Researcher: The binder covers a patch of TsaE, a bacterial protein of tRNA threonylcarbamoyladenosine biosynthesis, where nonpolar side chains from strands, loops and a helix lie between charged edges.

The target sequence: MAEPAGLILPDAAATERFGRQCAMALLATRPEGLIVYLEGELGAGKTTLVRGLLAGLGHTGRVPSPTYTLVEPYALADRVIQHVDLYRLRDPRELEEIGLVEALSGGVIGLIEWPGQGAGYLPEADLVLRLELAAQGPGRVVSWEARSAAGQALCRLFGPQAEGSQGGQPVTTGR

The starting minibinder: QDDPELERLYEEFEEAHEEYARLNEERDRGGSEEVDREVRRVMKRMFRLAYLIYERIFELAAEAARQ

Predicted complex (target, then binder):
């Protein structure tokens, strides 16, 4: 059973760099499709992470938060990414009526913010990314949980660089 | 990206985004069963459009890959 892993992200630039790591992992593993849950409170950096991911796949334009737009489609590096925010969803049963599962099927990479709002009606996640305040200091901690073979393949590529590193520092749990 | 069908789909998508934002403001002020129905209709349209955009992108990518 794998232990949880995470990184300390001292600022927004570090959050974007972690997003870029996710992009590099996608390019290296090339899953047929992928569902990622992005968990965290407002202001935790979920959209900042997605900006880094999209930039790593070649996106150069704006990346609006989908809180007000529900879904933002992107076509990058021969992939389709659907960036979904369920913050305003009132009843998870609405997902059956609105076709979200179909929109995230096939070879799509789905990035879902606020997945708890759709509990019971979402496609299963391959990977869960959690952003939260660091226990000490002003930064953030990103942690991850793989829920499929595809998720495991991605997250094995996360973490500190092999040599001469900069970027996030591994989270060390006491005890 | 130079595809007229994609351009039309993205334009329709932008219109749906604006309608969704307006309806959510109305729903935040108390809403009604009628407003809730309209929100769901627009949500369904947005996901329908997202699917059509995905499908068109995949068609274009498949054509390019047959080199």
């Amino acid at each position: 059973m794998a232990e949880p892993a995470g990184l300390i992200l001292p600022d927004a630039a570090a959050t974007e760099r972690f997003g870029r790591q996710c992009a590099m992992a996608l390019l290296a593993t090339r899953p047929e499709g992928l569902i990622v849950y992005l968990e965290g409170e407002l202001g935790a950096g979920k959209t900042t992470l997605v900006r880094g991911l999209l930039a790593g796949l070649g996106h150069t334009g704006r990346v609006p938060s989908p809180t007000y737009t529900l879904v933002e489609p992107y076509a990058l590096a021969d992939r389709v990414i659907q960036h979904v925010d369920l913050y305003r969803l009132r009843d998870p049963r609405e997902l059956e009526e609105i076709g979200l599962v179909e929109a995230l099927s096939g070879g799509v990479i789905g990035l879902i913010e606020w997945p708890g709002q759709g509990a019971g009606y979402l496609p299963e996640a391959d990977l869960v990314l959690r952003l939260e305040l660091a226990a000490q200091g002003p930064g953030r901690v990103v942690s991850w949980e793989a829920r499929s073979a595809a998720g495991q393949a991605l997250c094995r590529l996360f973490g500190p660089q092999a040599e001469g590193s900069q970027g996030g520092q591994p989270v060390t749990t006491g005890r | 990206q130079d595809d007229p069908e994609l351009e039309r789909l993205y334009e329709e998508f932008e219109e749906a985004h604006e309608e969704y934002a307006r309806l959510n403001e109305e729903r935040d002020r108390g809403g009604s069963e009628e407003v809730d129905r309209e929100v769901r209709r627009v949500m369904k349209r947005m996901f329908r459009l997202a699917y059509l955009i995905y499908e068109r992108i995949f068609e274009l990518a498949a054509e390019a890959a047959r080199q």

How do they fit together?

Modeller: Binder helix 1 runs along target Tyr68 to Pro73 and reaches Arg88 and Arg90. Helix 2 covers target Leu70, Val71, Val80 and Ile98. All structures and outcomes here come from computational prediction, and real binding may differ. Each mutant is compared with the template, the best design so far.

Researcher: What do D28R and D36P do? Binder Asp28 and Asp36 form salt bridges with target Arg88 and Arg90, respectively.

Modeller: Predicted affinity falls sharply, and the model cannot place the binder reliably. Arginine probably repels target Arg88, while proline removes a charge pair and may distort helix 2.

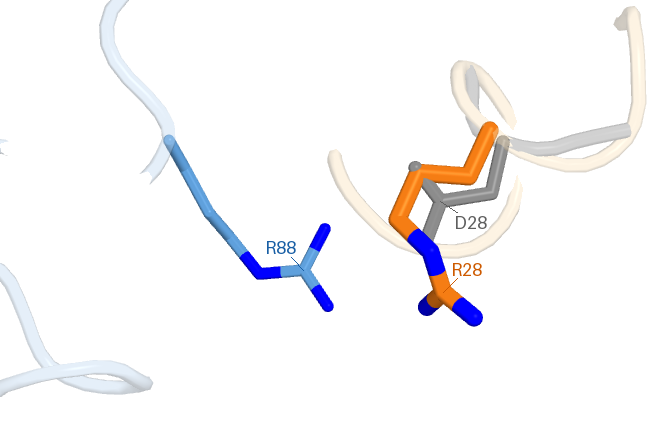
D28R near target Arg88, with the mutant overlaid on the template's pose, the old side chain gray, the new one orange and target residues blue. The close-ups each come from a single predicted structure, whose polar contacts are dashed; some don't hold up in repeat predictions, and the text doesn't count them.

Researcher: And Y20F with D28Q? Binder Tyr20 lies against target Tyr68, Thr69 and Leu70, and Asp28 pairs with Arg88.

Modeller: This mutant is far less likely to bind, by the model, and has no dependable pose. Losing the hydroxyl, the negative charge or both could be responsible.

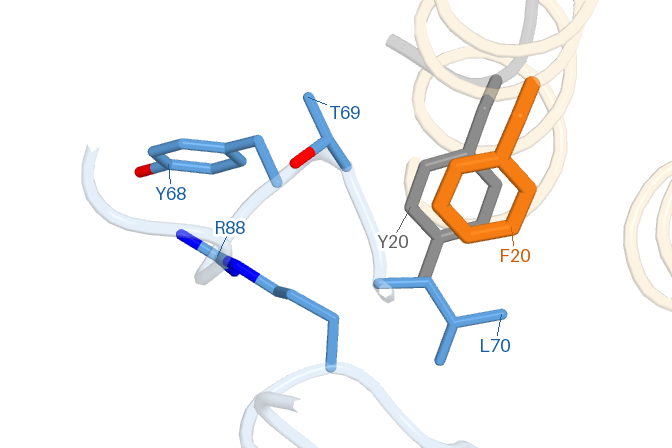
Y20F beside target Tyr68, Thr69, Leu70 and Arg88.

Researcher: What about Q1L, N24E and Y54Q? Binder Gln1 has no stable contact, Asn24 touches target Arg88, and Tyr54 meets target Val80 and Val108 while hydrogen bonding to the Gly107 backbone.

Modeller: Predicted affinity rises greatly, making this the template. Glu24 forms a salt bridge with target Arg88 and touches Tyr68. Gln54 keeps the valine contacts and hydrogen bonds to target Gln82 and the Ser105 backbone. Leu1 remains uninvolved, and binder Asp36 loses its salt bridge. The new polar contacts plausibly help, though their contributions cannot be separated.

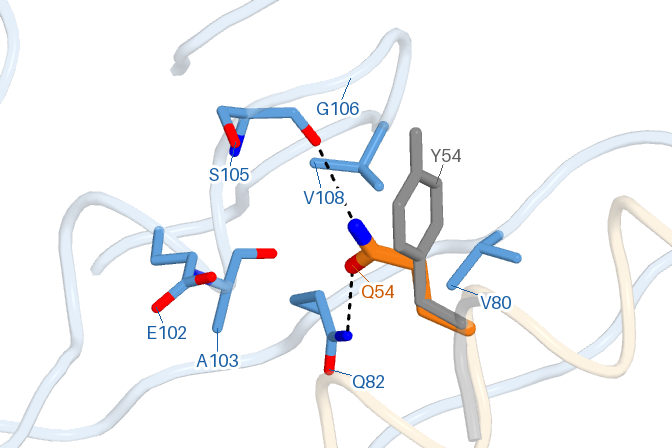
Y54Q among target Val80, Gln82, Ser105 and Val108.

Researcher: How do F13Y and A50G fare? Binder Phe13 covers target Val71, Glu72 and Pro73; Ala50 touches Pro73 and bonds through its backbone to target Gln82.

Modeller: They are predicted to impair binding severely, and no reliable complex emerges. Glycine may destabilize the helix, and the added hydroxyl may fit poorly against this strand.

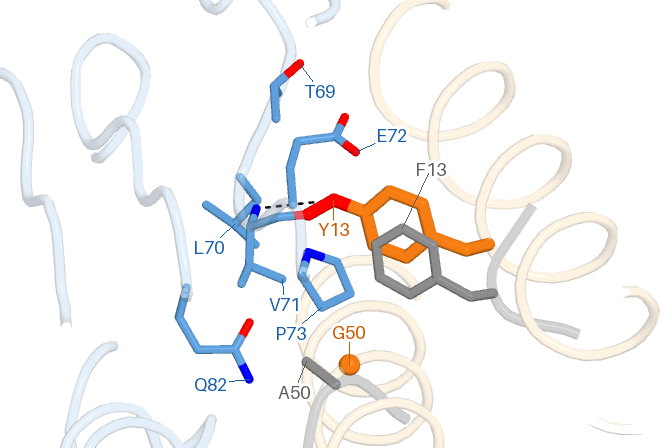
F13Y and A50G near target Val71, Glu72, Pro73 and Gln82.

Researcher: Consider E25L, D28K and M43F. Binder Glu25 touches target Tyr68, Asp28 bonds to Tyr68 and Arg88, and Met43 rests on target Leu70 and Ile98.

Modeller: Predicted affinity drops steeply, leaving the binder's placement uncertain. Lysine may repel target Arg88, and phenylalanine may crowd the methionine's site. Each mutant lacking Asp28 fares badly, though always with other replacements present.

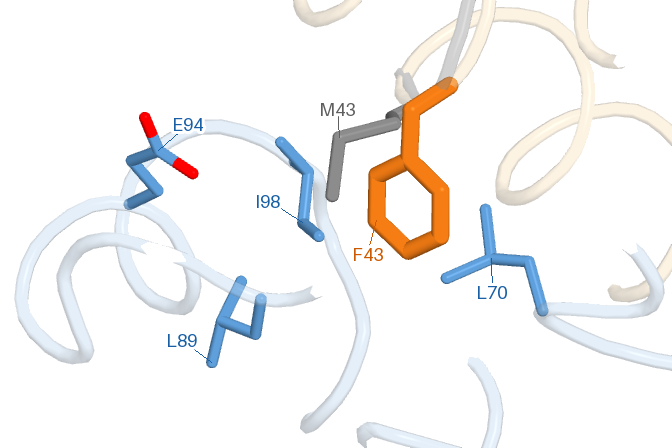
M43F overlaid on the template's pose, near target Leu70, Leu89, Glu94 and Ile98.

Researcher: What happens with R27H and A61F? Binder Arg27 sits against the similarly charged target Arg90, and Ala61 has no lasting contact.

Modeller: The pair is predicted to improve binding and is carried forward. His27 hydrogen bonds to target Arg90, while Phe61 reaches target Asp78 and Arg79. Relief of repulsion, extra buried surface or both could explain the gain.

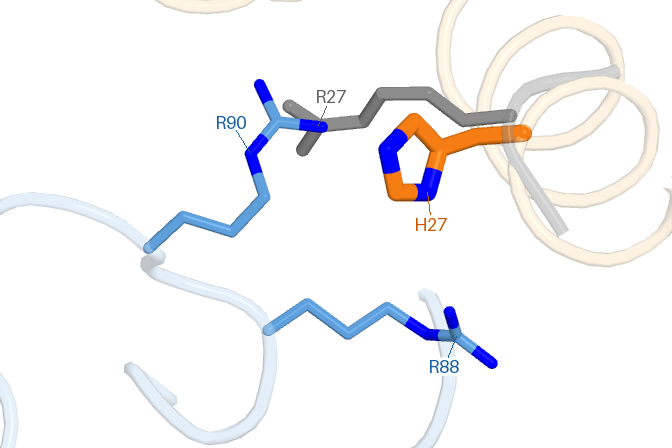
R27H beside target Arg88 and Arg90.

Researcher: And F13L with E24N? Binder Phe13 spans target Val71 to Pro73, while Glu24 touches target Tyr68 and pairs with Arg88.

Modeller: Predicted affinity rises, and this becomes the template. Leu13 touches only target Pro73. The restored Asn24 rests against target Arg88 and hydrogen bonds to Arg90, which loses its bond to binder His27. Binder His17 gains hydrogen bonds to the target backbone at Thr69 and Val71, so perhaps helix 1 settles more favorably.

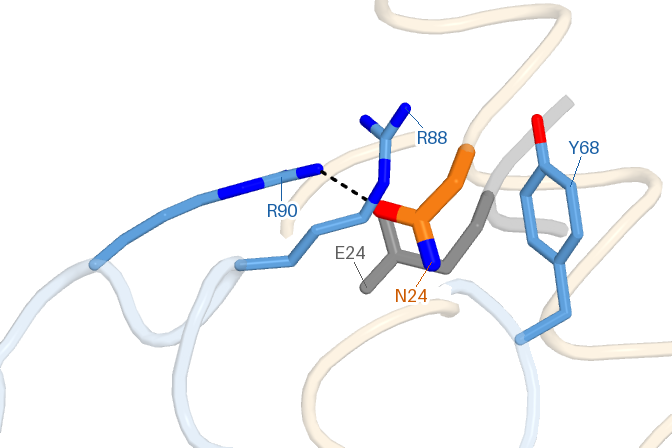
E24N with target Tyr68, Arg88 and Arg90.

Researcher: What of R40L and F61M? Binder Arg40 forms a salt bridge with target Glu94, and Phe61 lies on target Asp78 and Arg79.

Modeller: Predicted affinity is essentially unchanged, so the template stays. Both new side chains touch the same partners, and binder Lys44 gains contact with target Glu97. The lost salt bridge appears dispensable in this combination.

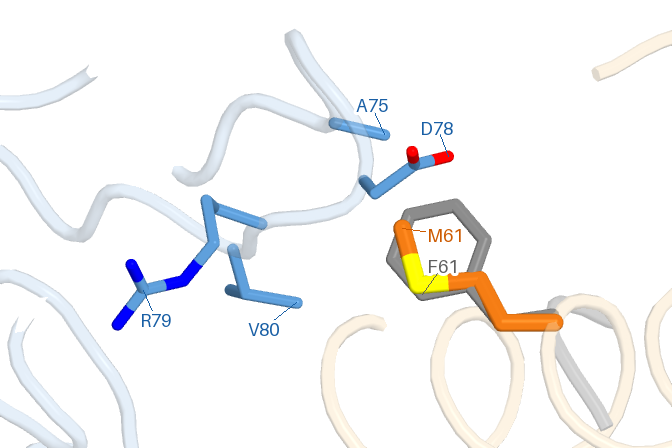
F61M near target Ala75, Asp78, Arg79 and Val80.

Researcher: Take F47Q and Q54E. Binder Phe47 sits among target Leu70, Val71, Val84, Ile98, Gly99 and Leu100; Gln54 touches target Val80 and Val108 and bonds to Gln82.

Modeller: By the model, binding becomes much less likely. The binder adopts a different pose, with Gln47 hydrogen bonding to target Gln82 and Glu54 to the Gly107 backbone. A polar amide is probably a poor substitute for a ring in that hydrophobic pocket.

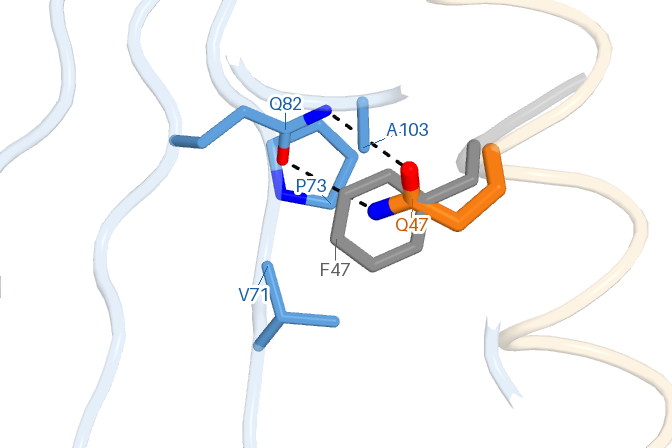
F47Q near target Val71, Pro73, Gln82 and Ala103, with the old binder overlaid on the new pose.

Researcher: How about K44Q, I57V and F61K? Binder Lys44 touches target Ile98, Ile57 meets Ala75 and Val80, and Phe61 covers Asp78 and Arg79.

Modeller: Together they are predicted to impair binding greatly. Gln44 and Lys61 hydrogen bond to the target backbone at Glu97 and Asp78, respectively. However, Val57 loses target Ala75, Lys61 loses Arg79, and binder Phe58 leaves Val80 and Val108. The new bonds apparently cannot repay the lost packing.

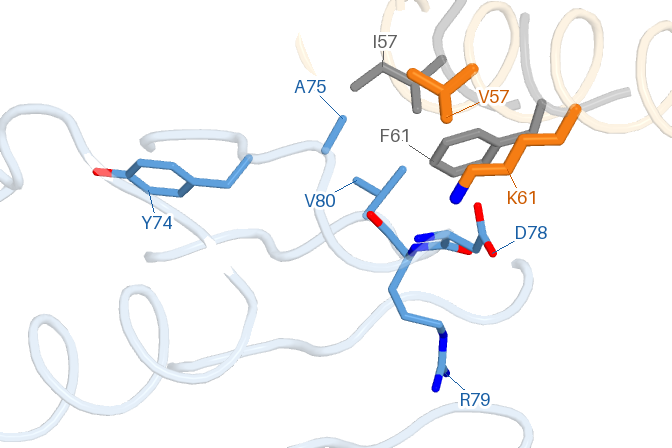
F61K and I57V beside target Ala75, Asp78, Arg79 and Val80.

Researcher: What follows from M43E, F47L and Y51R? Binder Met43 contacts target Leu70 and Ile98, Phe47 fills the hydrophobic pocket, and Tyr51 touches target Glu102.

Modeller: Predicted affinity falls a long way. Glu43 loses target Ile98 and sits near the negative Glu94, Leu47 reaches only Leu70, Val71 and Ile98, and Arg51 shifts to target Ala103. Repulsion and an underfilled pocket are both plausible causes.

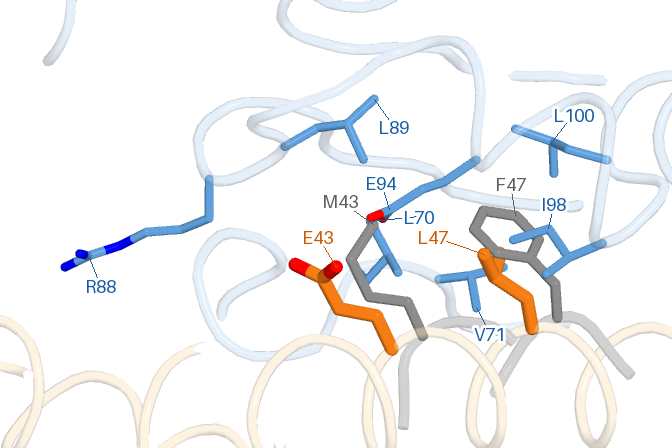
F47L and M43E among target Leu70, Val71, Glu94, Ile98 and Leu100.

Researcher: And H17Q, Q54L and F58D? Binder His17 bonds to the target backbone at Thr69 and Val71. Gln54 bonds to target Gln82 and, like binder Phe58, touches Val80 and Val108.

Modeller: The model makes this mutant far less likely to bind. Gln17 loses the Thr69 bond, Leu54 keeps the valines but cannot bond to Gln82, and Asp58 only grazes Val80. Lost hydrogen bonds and a charge beside nonpolar surface may all contribute.

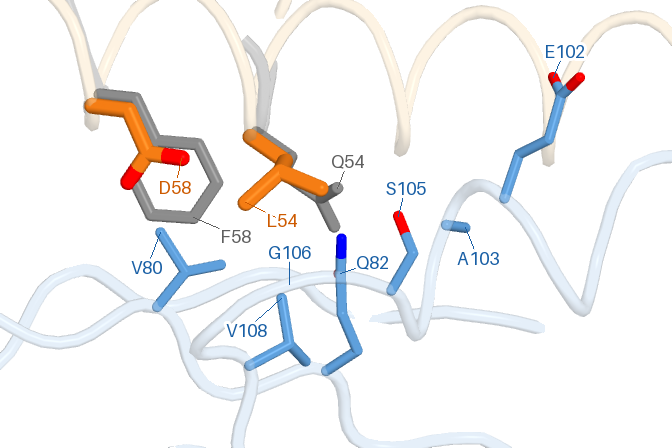
Q54L and F58D near target Val80, Gln82 and Val108.

Researcher: What do N24D, E25R and Q54Y give? Binder Asn24 contacts target Arg88 and Arg90, Glu25 skims Tyr68, and Gln54 bonds to Gln82 beside the valines.

Modeller: They give a large fall in predicted affinity. Asp24 forms salt bridges with both target arginines, but Arg25 has no steady partner, Tyr54 lacks the Gln82 bond, and binder Phe58 loses target Val108. This fits a preference for glutamine at position 54 without isolating it.

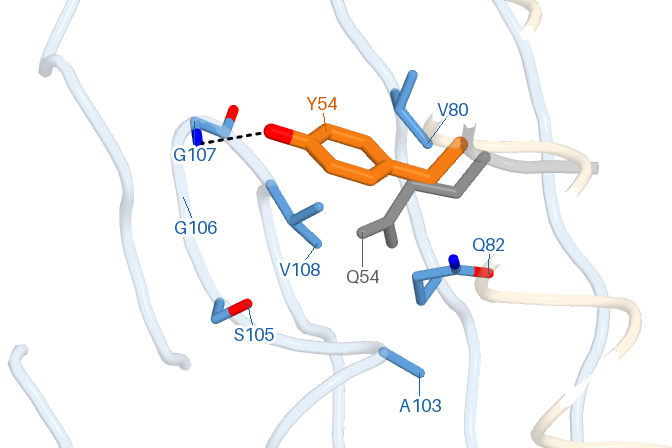
Q54Y among target Val80, Gln82, Gly107 and Val108.

Researcher: Consider N24V and I57A. Binder Asn24 touches target Arg88 and bonds to Arg90, while Ile57 rests on target Ala75 and Val80.

Modeller: Binding is about equally likely, by the model, and the template is retained. Val24 lies against target Tyr68 and Arg88. Ala57 hardly reaches its partners, but binder Phe61 picks up target Ala75, so new packing may offset the losses.

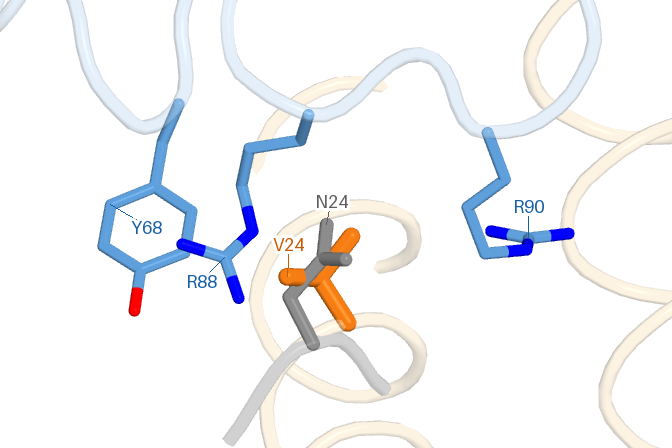
N24V beside target Tyr68, Arg88 and Arg90.

Researcher: How do Y10W and Y51E compare? Binder Tyr10 touches target Pro73 and hydrogen bonds to its backbone; Tyr51 leans on target Glu102.

Modeller: They are predicted to impair binding. Trp10 keeps the Pro73 contact without the bond, and Glu51 scarcely meets Glu102. The missing bond or repulsion between the glutamates could account for this.

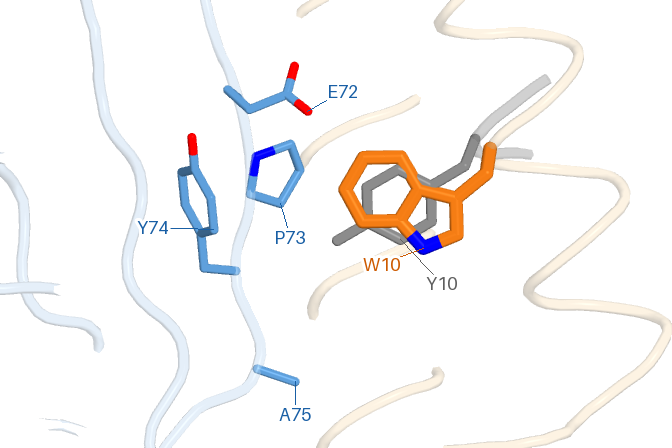
Y10W near target Glu72, Pro73, Tyr74 and Ala75.

Researcher: What about A21V, F47V and A50N? Binder Ala21 touches target Tyr68, Phe47 occupies the pocket, and Ala50 meets target Val71 and bonds through its backbone to Gln82.

Modeller: Predicted affinity falls heavily. Val21 keeps Tyr68, and Asn50 touches target Val71 and Pro73 and bonds to Gln82. Val47, however, loses target Leu70, Val71 and Val84, again suggesting that the pocket needs a large side chain.

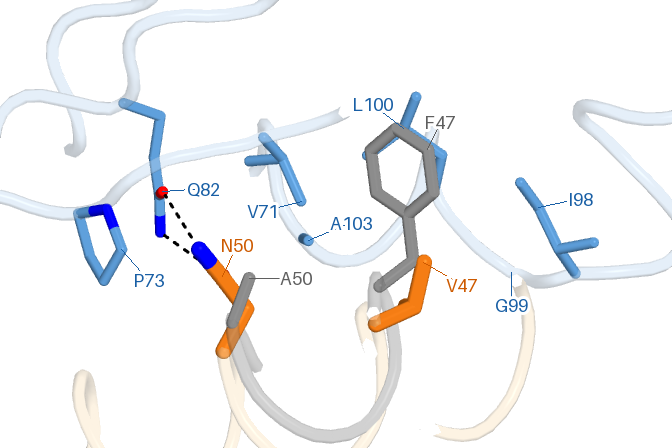
F47V and A50N among target Val71, Pro73, Gln82, Ile98 and Leu100.

Researcher: And Y20Q with Y51M? Binder Tyr20 lies across target Tyr68 and Leu70, and Tyr51 contacts Glu102.

Modeller: This pair is predicted to impair binding strongly. Gln20 keeps only Tyr68, Met51 moves to target Ala103, and binder His17 loses its bonds to the target backbone. The ring at position 20 may help seat helix 1.

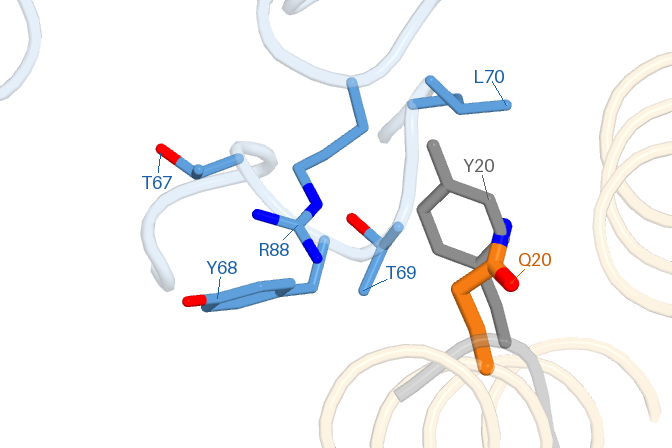
Y20Q beside target Tyr68, Thr69 and Leu70.

Researcher: Which design ranks highest overall?

Modeller: The template carrying Q1L, F13L, R27H, Y54Q and A61F, with position 24 back to asparagine. Its predicted affinity is far above the start's, and its interface is modelled with confidence.

Its sequence: LDDPELERLYEELEEAHEEYARLNEEHDRGGSEEVDREVRRVMKRMFRLAYLIQERIFELFAEAARQ

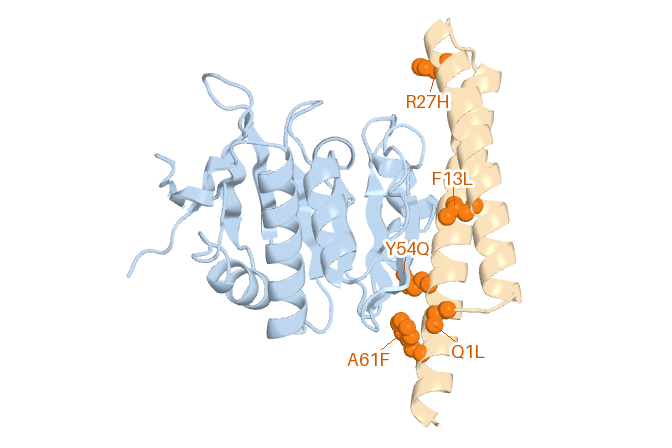
The final complex, with the target pale blue, the binder pale orange and side chains that differ from the start as orange spheres.

Researcher: What does this target want from a binder?

Modeller: The replacements come in groups, so individual preferences are inferences. The predictions favor a hydrophobic center, with binder Phe47 filling the pocket around target Val71 and Ile98, flanked by binder Met43 and a small Ala50. Further along helix 2, they favor Tyr51 against target Glu102, Gln54 bonding to target Gln82, and nonpolar bulk at binder positions 58 and 61.

On helix 1, they favor Tyr10 and His17 bonding to the target backbone, leucine at 13, and Tyr20 over target Tyr68 and Leu70. Facing target Arg88 and Arg90, they favor binder Asp28, with histidine over arginine at 27. Binder positions 24, 40 and 57 appear more tolerant.

The predictions argue against shrinking binder Phe47, placing positive charge at 28, putting charges at 43 or 58, introducing proline or glycine into helix 2, and giving up nonpolar packing for extra polar contacts.